Target, a winged helix DNA-binding protein from a Micrarchaeota archaeon (possibly one domain of it): MPLSFIRDKPARVLLTLKDSSTPWHLSKIARSTGTTYVYVTKFISELARKGLVAIEAKGKKRLVKLTEKGILVANALDELKKKLE

Starting design, an antibody Fv: VH: DVQLQESGPSLVKPSQTLSLTCSVTGDSVTDDPWSWIRKFPGNRLEYMGYVDYDGEAYYNPSLKSRISITRDTSKNQYYLDLNSVTTEDTATYYCANIETDYWGQGTLVTVSA VL: DIVLTQSPATLSVTPGNSVSLSCRASQSVGNWLHWYQQKSHESPRLLIKFANQLMSGIPSRFSGSGSGTDFTLSINSVETEDFGMYFCQQGLDFPITFGGGTKLEIK

Predicted structure:
């Protein structure tokens, strides 16, 4: 069952980014989380400002990965989710 | 200033493929996601899908395997192909960038025998 | 898909009077609800983004309110140029969906 105090879209994005082996382009994040491109761009910008993700620009491509702080937060969220199931 | 212009046939026979082109000026098709949206008789709007800056396309599940959205960066154009059309695909088709609110003027495509 | 239900389907109004248009979402969209105007033979035009943010160049007689599932577009003192179709659109879930529209027409 979904937990109302853990917002679904933000949690999905953070947990999705834990897979460091995938090159996460913004549209791929949107597809994997069932949300819109605009939502992802705005939320990723917010995470970047908080130091949770880094946006790496290689040419025209923008790749998103968790920072060390982002990994800690994503792991804590994952543990909370598991304990609440 | 960004302009989008749809082009293609105004009449398509059932079972054929509807093919449309969107020509973009004032911006690059490699910089933003670019969408196709249609308006049916009776004013119902349907979001069909988009192609992103990496050339990956994402489609409304309602269209399943009938839809293809592609781009040609050398011509600064992107395209809609809708296969196996029926009269229910009669609509005004728009190319658009939703994030920036740029829309083409729309092109009516009638599917009729 | 998130279903957006607009009411009324048609709203007849004398210029100078004020109106409110309703949009209800089948599940919460937060503030990811946008309003478009489409006049005859024109493309849609974004009026309000994120429930209540008026786009540049849109007259201040337009305003939006609501969050979650219930949203309202208000037009204070309708002018003759305001007649046409109005659509709400949610931008939270893919695919993007639109409401069925409200036709604003002269009484």
């Amino acid at each position: 069952m979904p937990l109302s105090f853990i917002r679904d879209k933000p949690a999905r994005v953070l947990l999705t980014l834990k897979d460091s082996s995938t090159p996460w382009h913004l549209s791929k994040i949107a597809r994997s989380t069932g949300t819109t491109y605009v939502y992802v761009t705005k939320f990723i910008s917010e995470l970047a400002r908080k130091g949770l993700v880094a946006i790496e620009a290689k040419g025209k491509k923008r790749l998103v990965k968790l920072t060390e702080k982002g990994i800690l937060v994503a792991n804590a969220l994952d543990e909370l989710k598991k304990k609440l199931e | 200033d960004v302009q989008l212009q749809e082009s293609g046939p105004s009449l398509v026979k059932p079972s054929q493929t509807l093919s449309l082109t969107c020509s973009v000026t004032g911006d690059s098709v490699t910089d933003d996601p670019w969408s196709w949206i249609r308006k049916f008789p009776g004013n119902r709007l349907e979001y069909m899908g988009y192609v992103d800056y990496d050339g990956e396309a994402y489609y409304n599940p309602s269209l399943k395997s009938r839809i293809s959205i592609t781009r040609d960066t050398s011509k600064n154009q992107y395209y809609l192909d809708l296969n196996s059309v029926t009269t229910e695909d009669t609509a005004t088709y728009y190319c658009a960038n939703i994030e920036t609110d740029y829309w083409g003027q729309g092109t009516l495509v009638t599917v009729s025998a | 898909d998130i279903v957006l239900t607009q009411s009324p389907a048609t709203l007849s109004v004398t210029p100078g009077n004020s109106v409110s248009l309703s949009c209800r979402a089948s599940q919460s969209v937060g503030n990811w609800l946008h309003w478009y105007q489409q006049k005859s033979h024109e493309s849609p035009r974004l009026l309000i983004k994120f429930a209540n943010q008026l786009m540049s160049g849109i007259p201040s007689r337009f305003s939006g309110s609501g969050s979650g599932t219930d949203f309202t577009l208000s037009i204070n003192s309708v002018e003759t140029e305001d007649f046409g179709m109005y659509f709400c659109q949610q931008g939270l879930d893919f695919p993007i969906t639109f409401g069925g529209g409200t036709k604003l027409e002269i009484k």

The site spans the target's helical residues Lys9, Ser27, Ala30, Arg31, Tyr37, Val38, Tyr39 and Lys42, its loop residues His25, Gly34, Thr35, Thr36 and Lys60, and Lys61 on a strand. It mixes positive charge with aromatic and small polar groups. Antibody residues are marked HC (heavy chain) or LC (light chain) and numbered sequentially along each chain, not by an antibody scheme. All structures and outcomes here come from computation, and none has been measured.

The first mutant combines LC Gly91Val and LC Asp93Asn in CDR-L3. The glycine hydrogen-bonds through its backbone to target Thr36, and the aspartate forms a salt bridge with target Lys9. The modelled interface improves, and this becomes the working design. LC Val91 keeps the backbone bond and adds packing on target Val38, while LC Asn93 holds Lys9 by a hydrogen bond. Added nonpolar contact may outweigh the lost charge pair, though the swaps are not tested separately.

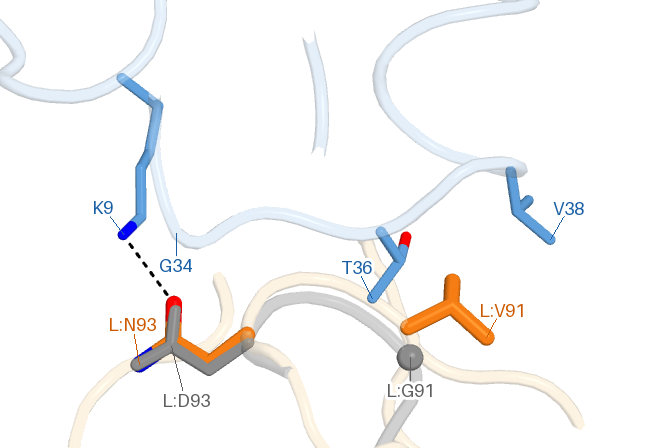
LC Gly91Val and LC Asp93Asn near target Lys9, Thr36 and Val38, with old side chains gray, new ones orange and target residues blue. Dashes in these pictures mark polar contacts in a single prediction; a bond that most other predictions lack is treated as absent in the text.

Next come HC Pro33Leu in CDR-H1, where proline rests on target Tyr37, and LC Trp32Tyr in CDR-L1, where tryptophan lies against target Tyr39 and Lys42. The result is a better predicted binder, and both swaps join the working design. The new residues keep the same partners. Nearby, HC Ile98 gains packing on target Tyr37, HC Asp52 a salt bridge to target Arg31, and HC Tyr50 a hydrogen bond to target Ser27. The pair may let the heavy chain settle more snugly.

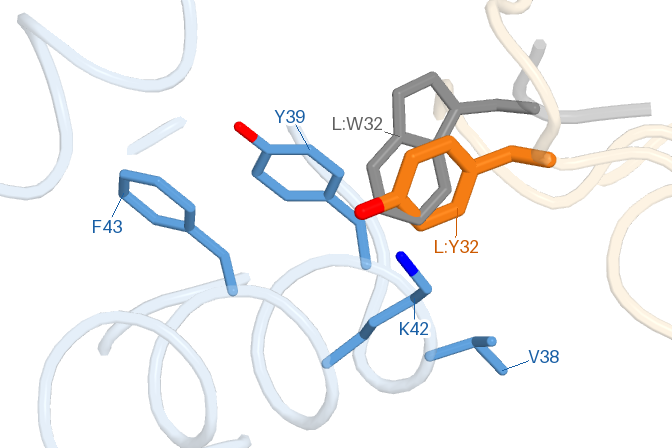
LC Trp32Tyr beside target Val38, Tyr39, Lys42 and Phe43.

HC Tyr50Arg replaces that CDR-H2 partner of target Ser27, and LC Val91Phe enlarges the residue on target Val38. Together they are predicted to be harmful. The arginine still bonds to Ser27 and the phenylalanine packs on target Thr36 and Val38, but HC Ile98 leaves target Tyr37. Extra positive charge may suit this basic surface poorly, or the ring may be too bulky.

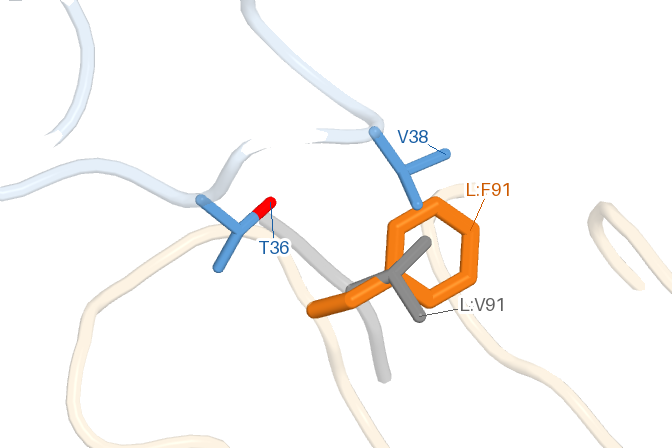
LC Val91Phe with target Thr36 and Val38.

Another mutant pairs LC Tyr32His, at the contact with target Tyr39 and Lys42, with LC Val91Asp, at the contact with target Val38. The modelled interface deteriorates. Histidine reaches Tyr39 but no longer Lys42, and aspartate sets a charge against the nonpolar Val38, which is probably costly. HC Tyr53 and HC Ile98 also lose their contacts with target Tyr37.

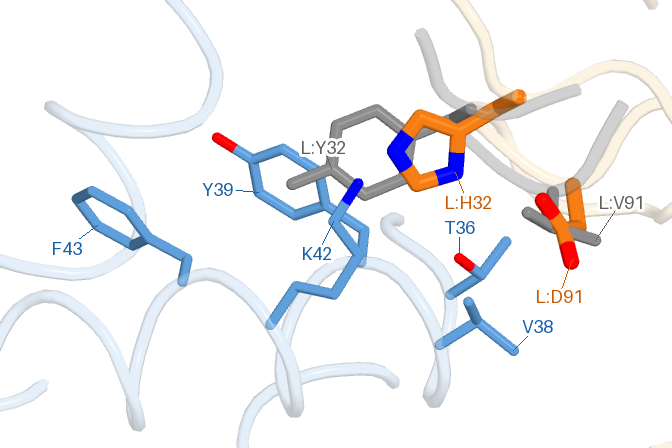
LC Val91Asp and LC Tyr32His near target Thr36, Val38, Tyr39 and Lys42.

HC Tyr50Asn and HC Tyr58Lys remove two CDR-H2 rings, one bonded to target Ser27 and the other lying on target Arg31. This mutant is a poorer predicted binder. The asparagine finds no lasting partner, and the lysine bonds to the backbone of target Thr35 instead of packing on Arg31. Lost surface and a positive charge near that arginine are both plausible causes.

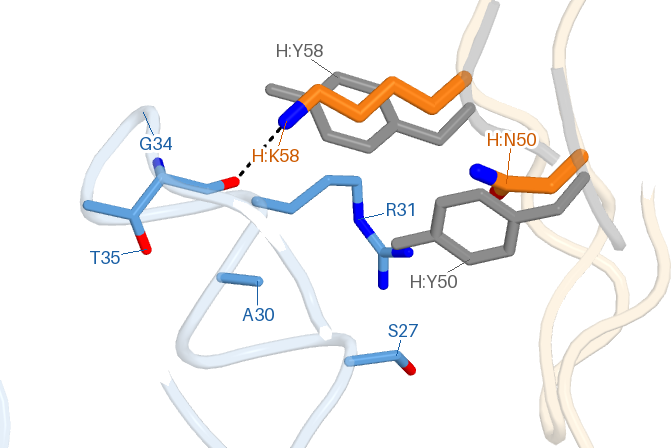
HC Tyr50Asn and HC Tyr58Lys near target Ser27, Arg31 and Thr35.

HC Tyr53Leu changes a tyrosine that packs on target Lys60 and Lys61 and hydrogen-bonds to target Tyr37 and the Lys60 backbone. It comes with LC Leu92Tyr, where leucine touches target Lys9 and Tyr39. The combination is predicted to be harmful. LC Tyr92 keeps both partners, whereas HC Leu53 retains only Lys61. Leucine has no hydroxyl for hydrogen bonding, which may contribute to the decline.

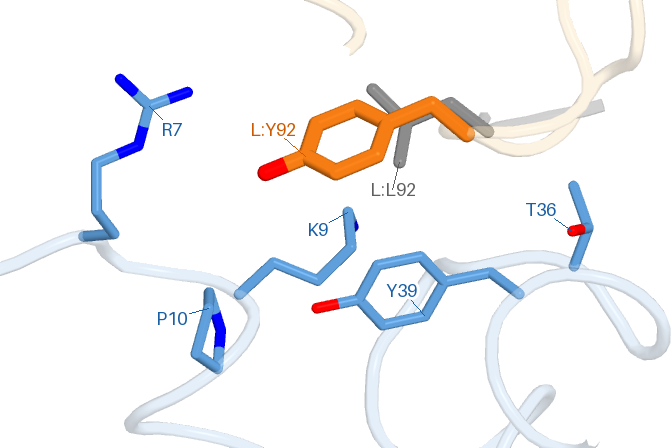
LC Leu92Tyr near target Lys9, Thr36 and Tyr39.

HC Asp52Ile replaces an acid that packs against and bonds to target Ser27 and pairs with target Arg31. Alongside it, LC Phe94Met alters a ring that only grazes target Gly34, Thr35 and Thr36. The modelled interface is about as good as before, so the working design stays. The isoleucine packs on target Ser27 and Lys28, the methionine packs on Thr36, and HC Asp54 gains a salt bridge to Lys28. These gains may offset the lost polar bonds.

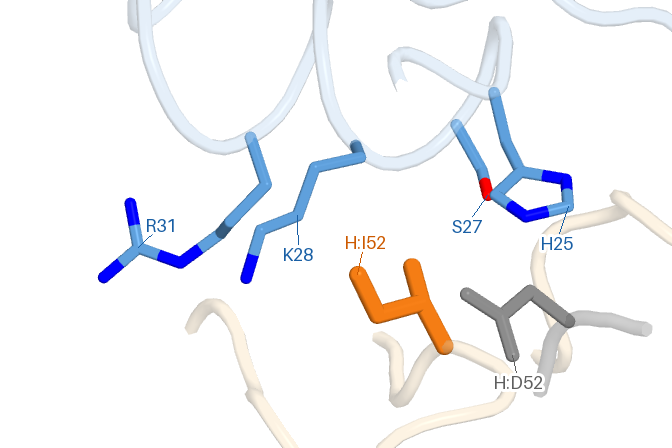
HC Asp52Ile among target His25, Ser27, Lys28 and Arg31.

HC Leu33Ala shortens the side chain on target Tyr37, while HC Asp52Glu lengthens the acid serving target Ser27 and Arg31. This is a far poorer predicted binder. The model cannot place the antibody with confidence, so there are no new contacts to read. A gap beside Tyr37 or crowding at Ser27 could be responsible.

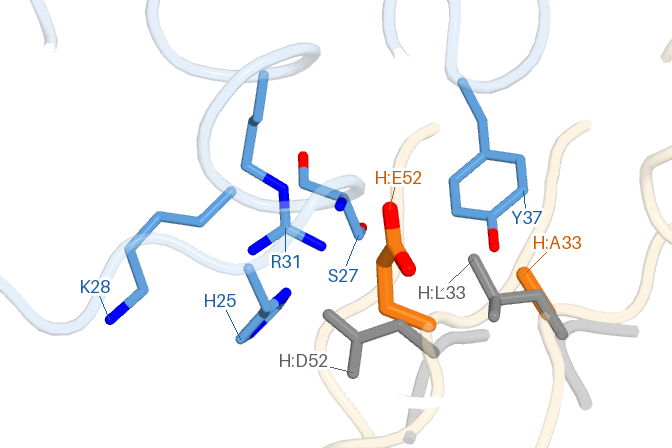
HC Leu33Ala and HC Asp52Glu, laid onto the earlier design's pose, near target Ser27, Arg31 and Tyr37.

HC Tyr50Pro, at the bond to target Ser27, is tried with LC Phe50Tyr in CDR-L2, where phenylalanine covers target Val38 and Lys42. The modelled interface worsens. LC Tyr50 keeps the same packing, but the proline makes no stable contact and HC Ile98 slips off target Tyr37. Proline may disturb the local backbone, while the added light-chain hydroxyl finds no evident partner.

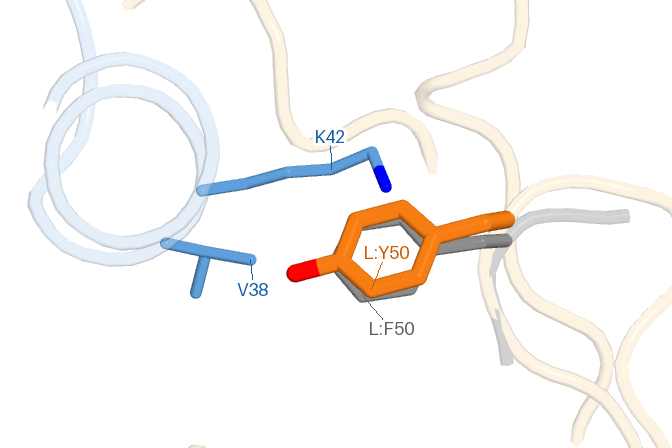
LC Phe50Tyr with target Val38 and Lys42.

HC Leu33Ile reshapes the residue on target Tyr37, and HC Asp52Ser trims the partner of target Ser27 and Arg31. The pair is predicted to be harmful. Isoleucine still touches Tyr37, and serine still bonds to Ser27 but gives up the packing and the salt bridge. Unlike the earlier isoleucine at HC position 52, serine offers no extra surface in return, which may matter.

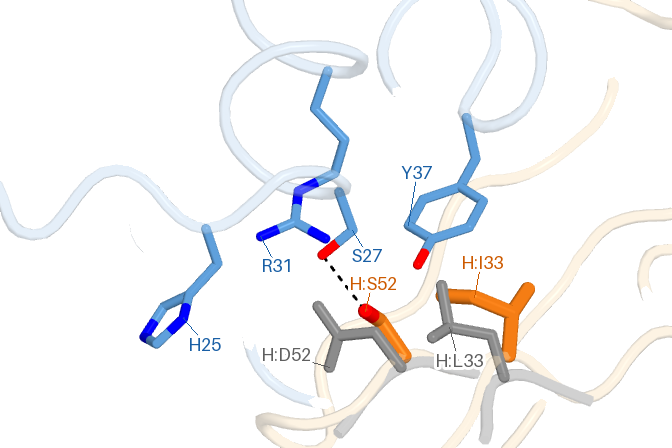
HC Leu33Ile and HC Asp52Ser near target Ser27, Arg31 and Tyr37.

HC Tyr58Glu puts an acid where the ring lies on target Arg31, and LC Phe94Met again replaces the ring skimming target Gly34 to Thr36. The swaps are predicted to be harmless but bring no gain, and neither is kept. Glutamate packs on Arg31 without forming a salt bridge, and methionine meets Thr36. An aromatic ring therefore seems dispensable at HC position 58, at least in this pairing.

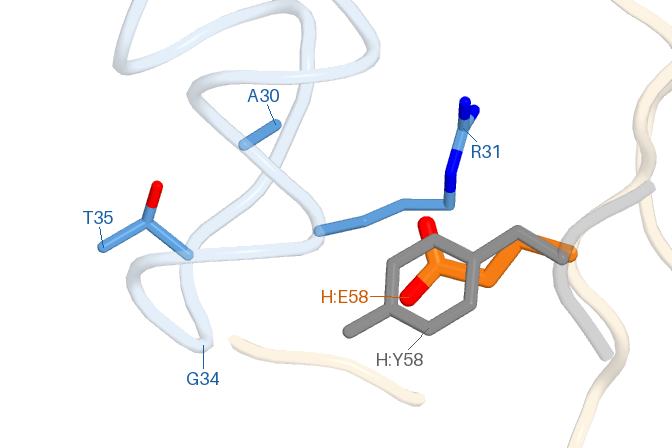
HC Tyr58Glu near target Ala30, Arg31, Gly34 and Thr35.

HC Asp54Glu extends an acid that bonds to target His25 and pairs with target Lys61. HC Ile98Phe enlarges the CDR-H3 residue on target Tyr37. The modelled interface deteriorates sharply. Yet the glutamate keeps both interactions and adds packing, and the phenylalanine reaches both Tyr37 and target Val38. HC Tyr50 loses its bond to target Ser27 and HC Asp52 its bridge to target Arg31, so the larger residues may displace their neighbors, but the contacts do not explain so large a drop.

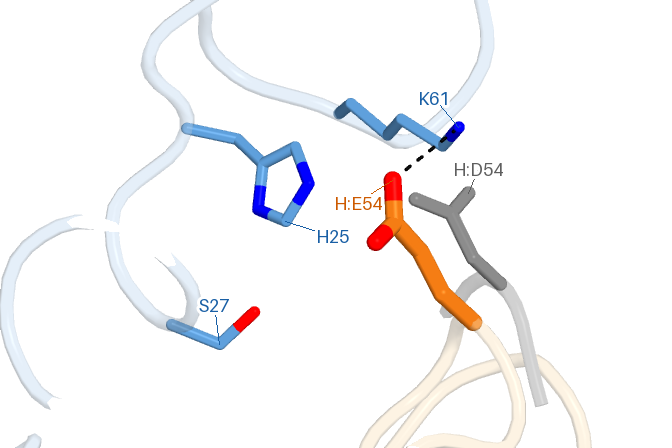
HC Asp54Glu with target His25, Ser27 and Lys61.

LC Tyr32Thr removes the ring against target Tyr39 and Lys42, and LC Ile96Phe adds one where isoleucine only brushes target Thr36. The prediction is a much poorer binder, with no reliable docking arrangement. Threonine is probably too short to cover what tyrosine does, and phenylalanine could crowd the base of CDR-L3.

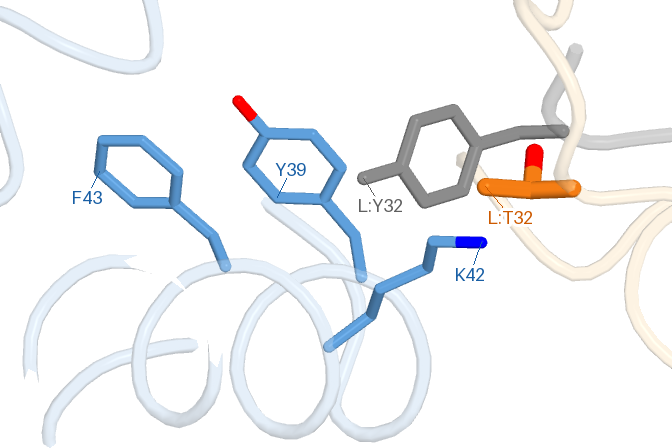
LC Tyr32Thr beside target Tyr39, Lys42 and Phe43.

HC Asp32Ser changes a CDR-H1 acid that packs and forms a salt bridge with target Lys60. Its companion is LC Phe50Tyr, again at target Val38 and Lys42. These swaps are predicted to be harmful. The tyrosine packs as before, but the serine has no steady contact, and HC Asp27 also loses its bridge to Lys60. Leaving that lysine without these acids is a plausible cost, although LC Tyr50 has now appeared in two poorer mutants and may share the blame.

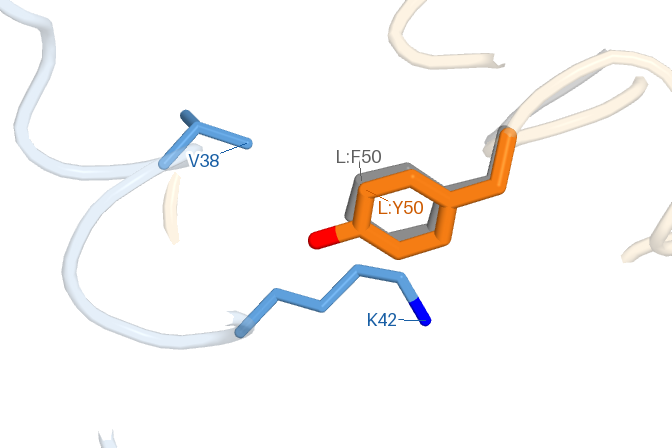
LC Phe50Tyr against target Val38 and Lys42.

HC Glu56Gln neutralizes a residue at the fringe of target Arg31, while LC Asn93Asp restores the original acid where asparagine bonds to target Lys9. Predicted binding is essentially unchanged, and the working design stands. The glutamine remains peripheral. The salt bridge to Lys9 returns, but those from HC Asp27 to target Lys60 and HC Asp52 to Arg31 disappear, so gains and losses may cancel.

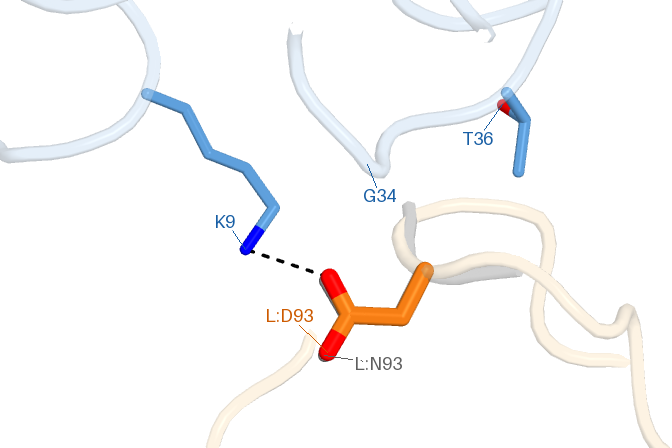
LC Asn93Asp near target Lys9, Gly34 and Thr36.

HC Asp52Thr and HC Asp54Lys replace two CDR-H2 acids, the first engaging target Ser27 and Arg31, the second target His25 and Lys61. The change is predicted to be very harmful, and no trustworthy pose emerges. Removing two negative charges and adding a positive one probably sets this loop against the basic patch it faces.

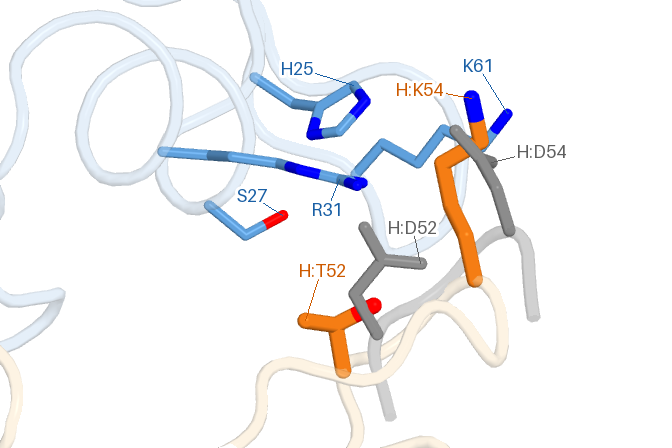
HC Asp52Thr and HC Asp54Lys near target His25, Ser27, Arg31 and Lys61.

LC Asn93Asp, at the hydrogen bond to target Lys9, is now paired with LC Phe94Asn, where the ring makes only glancing contact with target Gly34 to Thr36. The modelled interface improves, and both swaps are kept. The aspartate forms a salt bridge with Lys9, while the asparagine bonds to the Thr35 backbone and packs on Thr36. A small amide plausibly suits this loop's exposed backbone, though its effect is not separated from that of the restored charge.

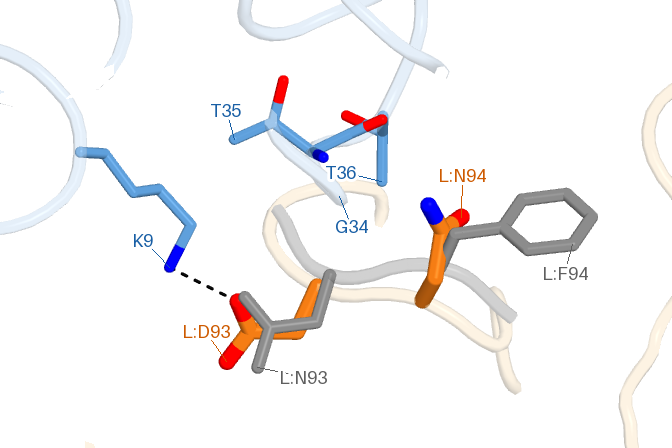
LC Asn93Asp and LC Phe94Asn with target Lys9, Gly34, Thr35 and Thr36.

This mutant is the best design overall: VH: DVQLQESGPSLVKPSQTLSLTCSVTGDSVTDDLWSWIRKFPGNRLEYMGYVDYDGEAYYNPSLKSRISITRDTSKNQYYLDLNSVTTEDTATYYCANIETDYWGQGTLVTVSA VL: DIVLTQSPATLSVTPGNSVSLSCRASQSVGNYLHWYQQKSHESPRLLIKFANQLMSGIPSRFSGSGSGTDFTLSINSVETEDFGMYFCQQVLDNPITFGGGTKLEIK

It differs from the start by HC Pro33Leu, LC Trp32Tyr, LC Gly91Val and LC Phe94Asn, with LC Asp93 back in place. It is a far better predicted binder than the starting antibody, though confidence in its modelled interface is only moderate.

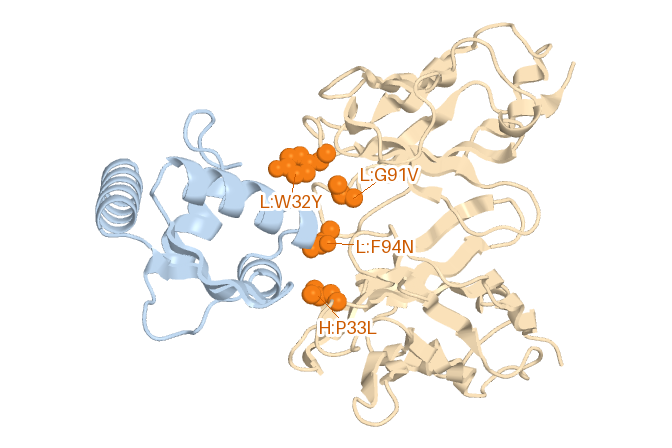
The whole final complex, with the target pale blue, the antibody pale orange and side chains that differ from the start as orange spheres.

For this target, the predictions favor a core of moderately sized nonpolar residues, with HC Leu33 and HC Ile98 on target Tyr37 and LC Val91 on target Val38. Around it, they favor rings at LC Tyr32 and LC Phe50 over target Val38, Tyr39 and Lys42, LC Leu92 against target Lys9 and Tyr39, HC Tyr50 at target Ser27, and HC Tyr53 between target Tyr37, Lys60 and Lys61. Short acids suit the positive charges: HC Asp32 for target Lys60, HC Asp52 for target Arg31, HC Asp54 for target Lys61 and LC Asp93 for target Lys9. The target's Thr35 and Thr36 loop is served by the backbone of LC Val91 and the small polar LC Asn94.

The models leave some freedom at HC positions 56 and 58, and allow isoleucine at HC position 52 in the one pairing tried. They disfavor mutants that add positive charge to CDR-H2, lengthen its acids at positions 52 and 54, put bulk or charge at LC position 91, or strip the rings from the main contacts. Because every swap comes with a partner, these preferences are firmer for the combinations than for any single residue.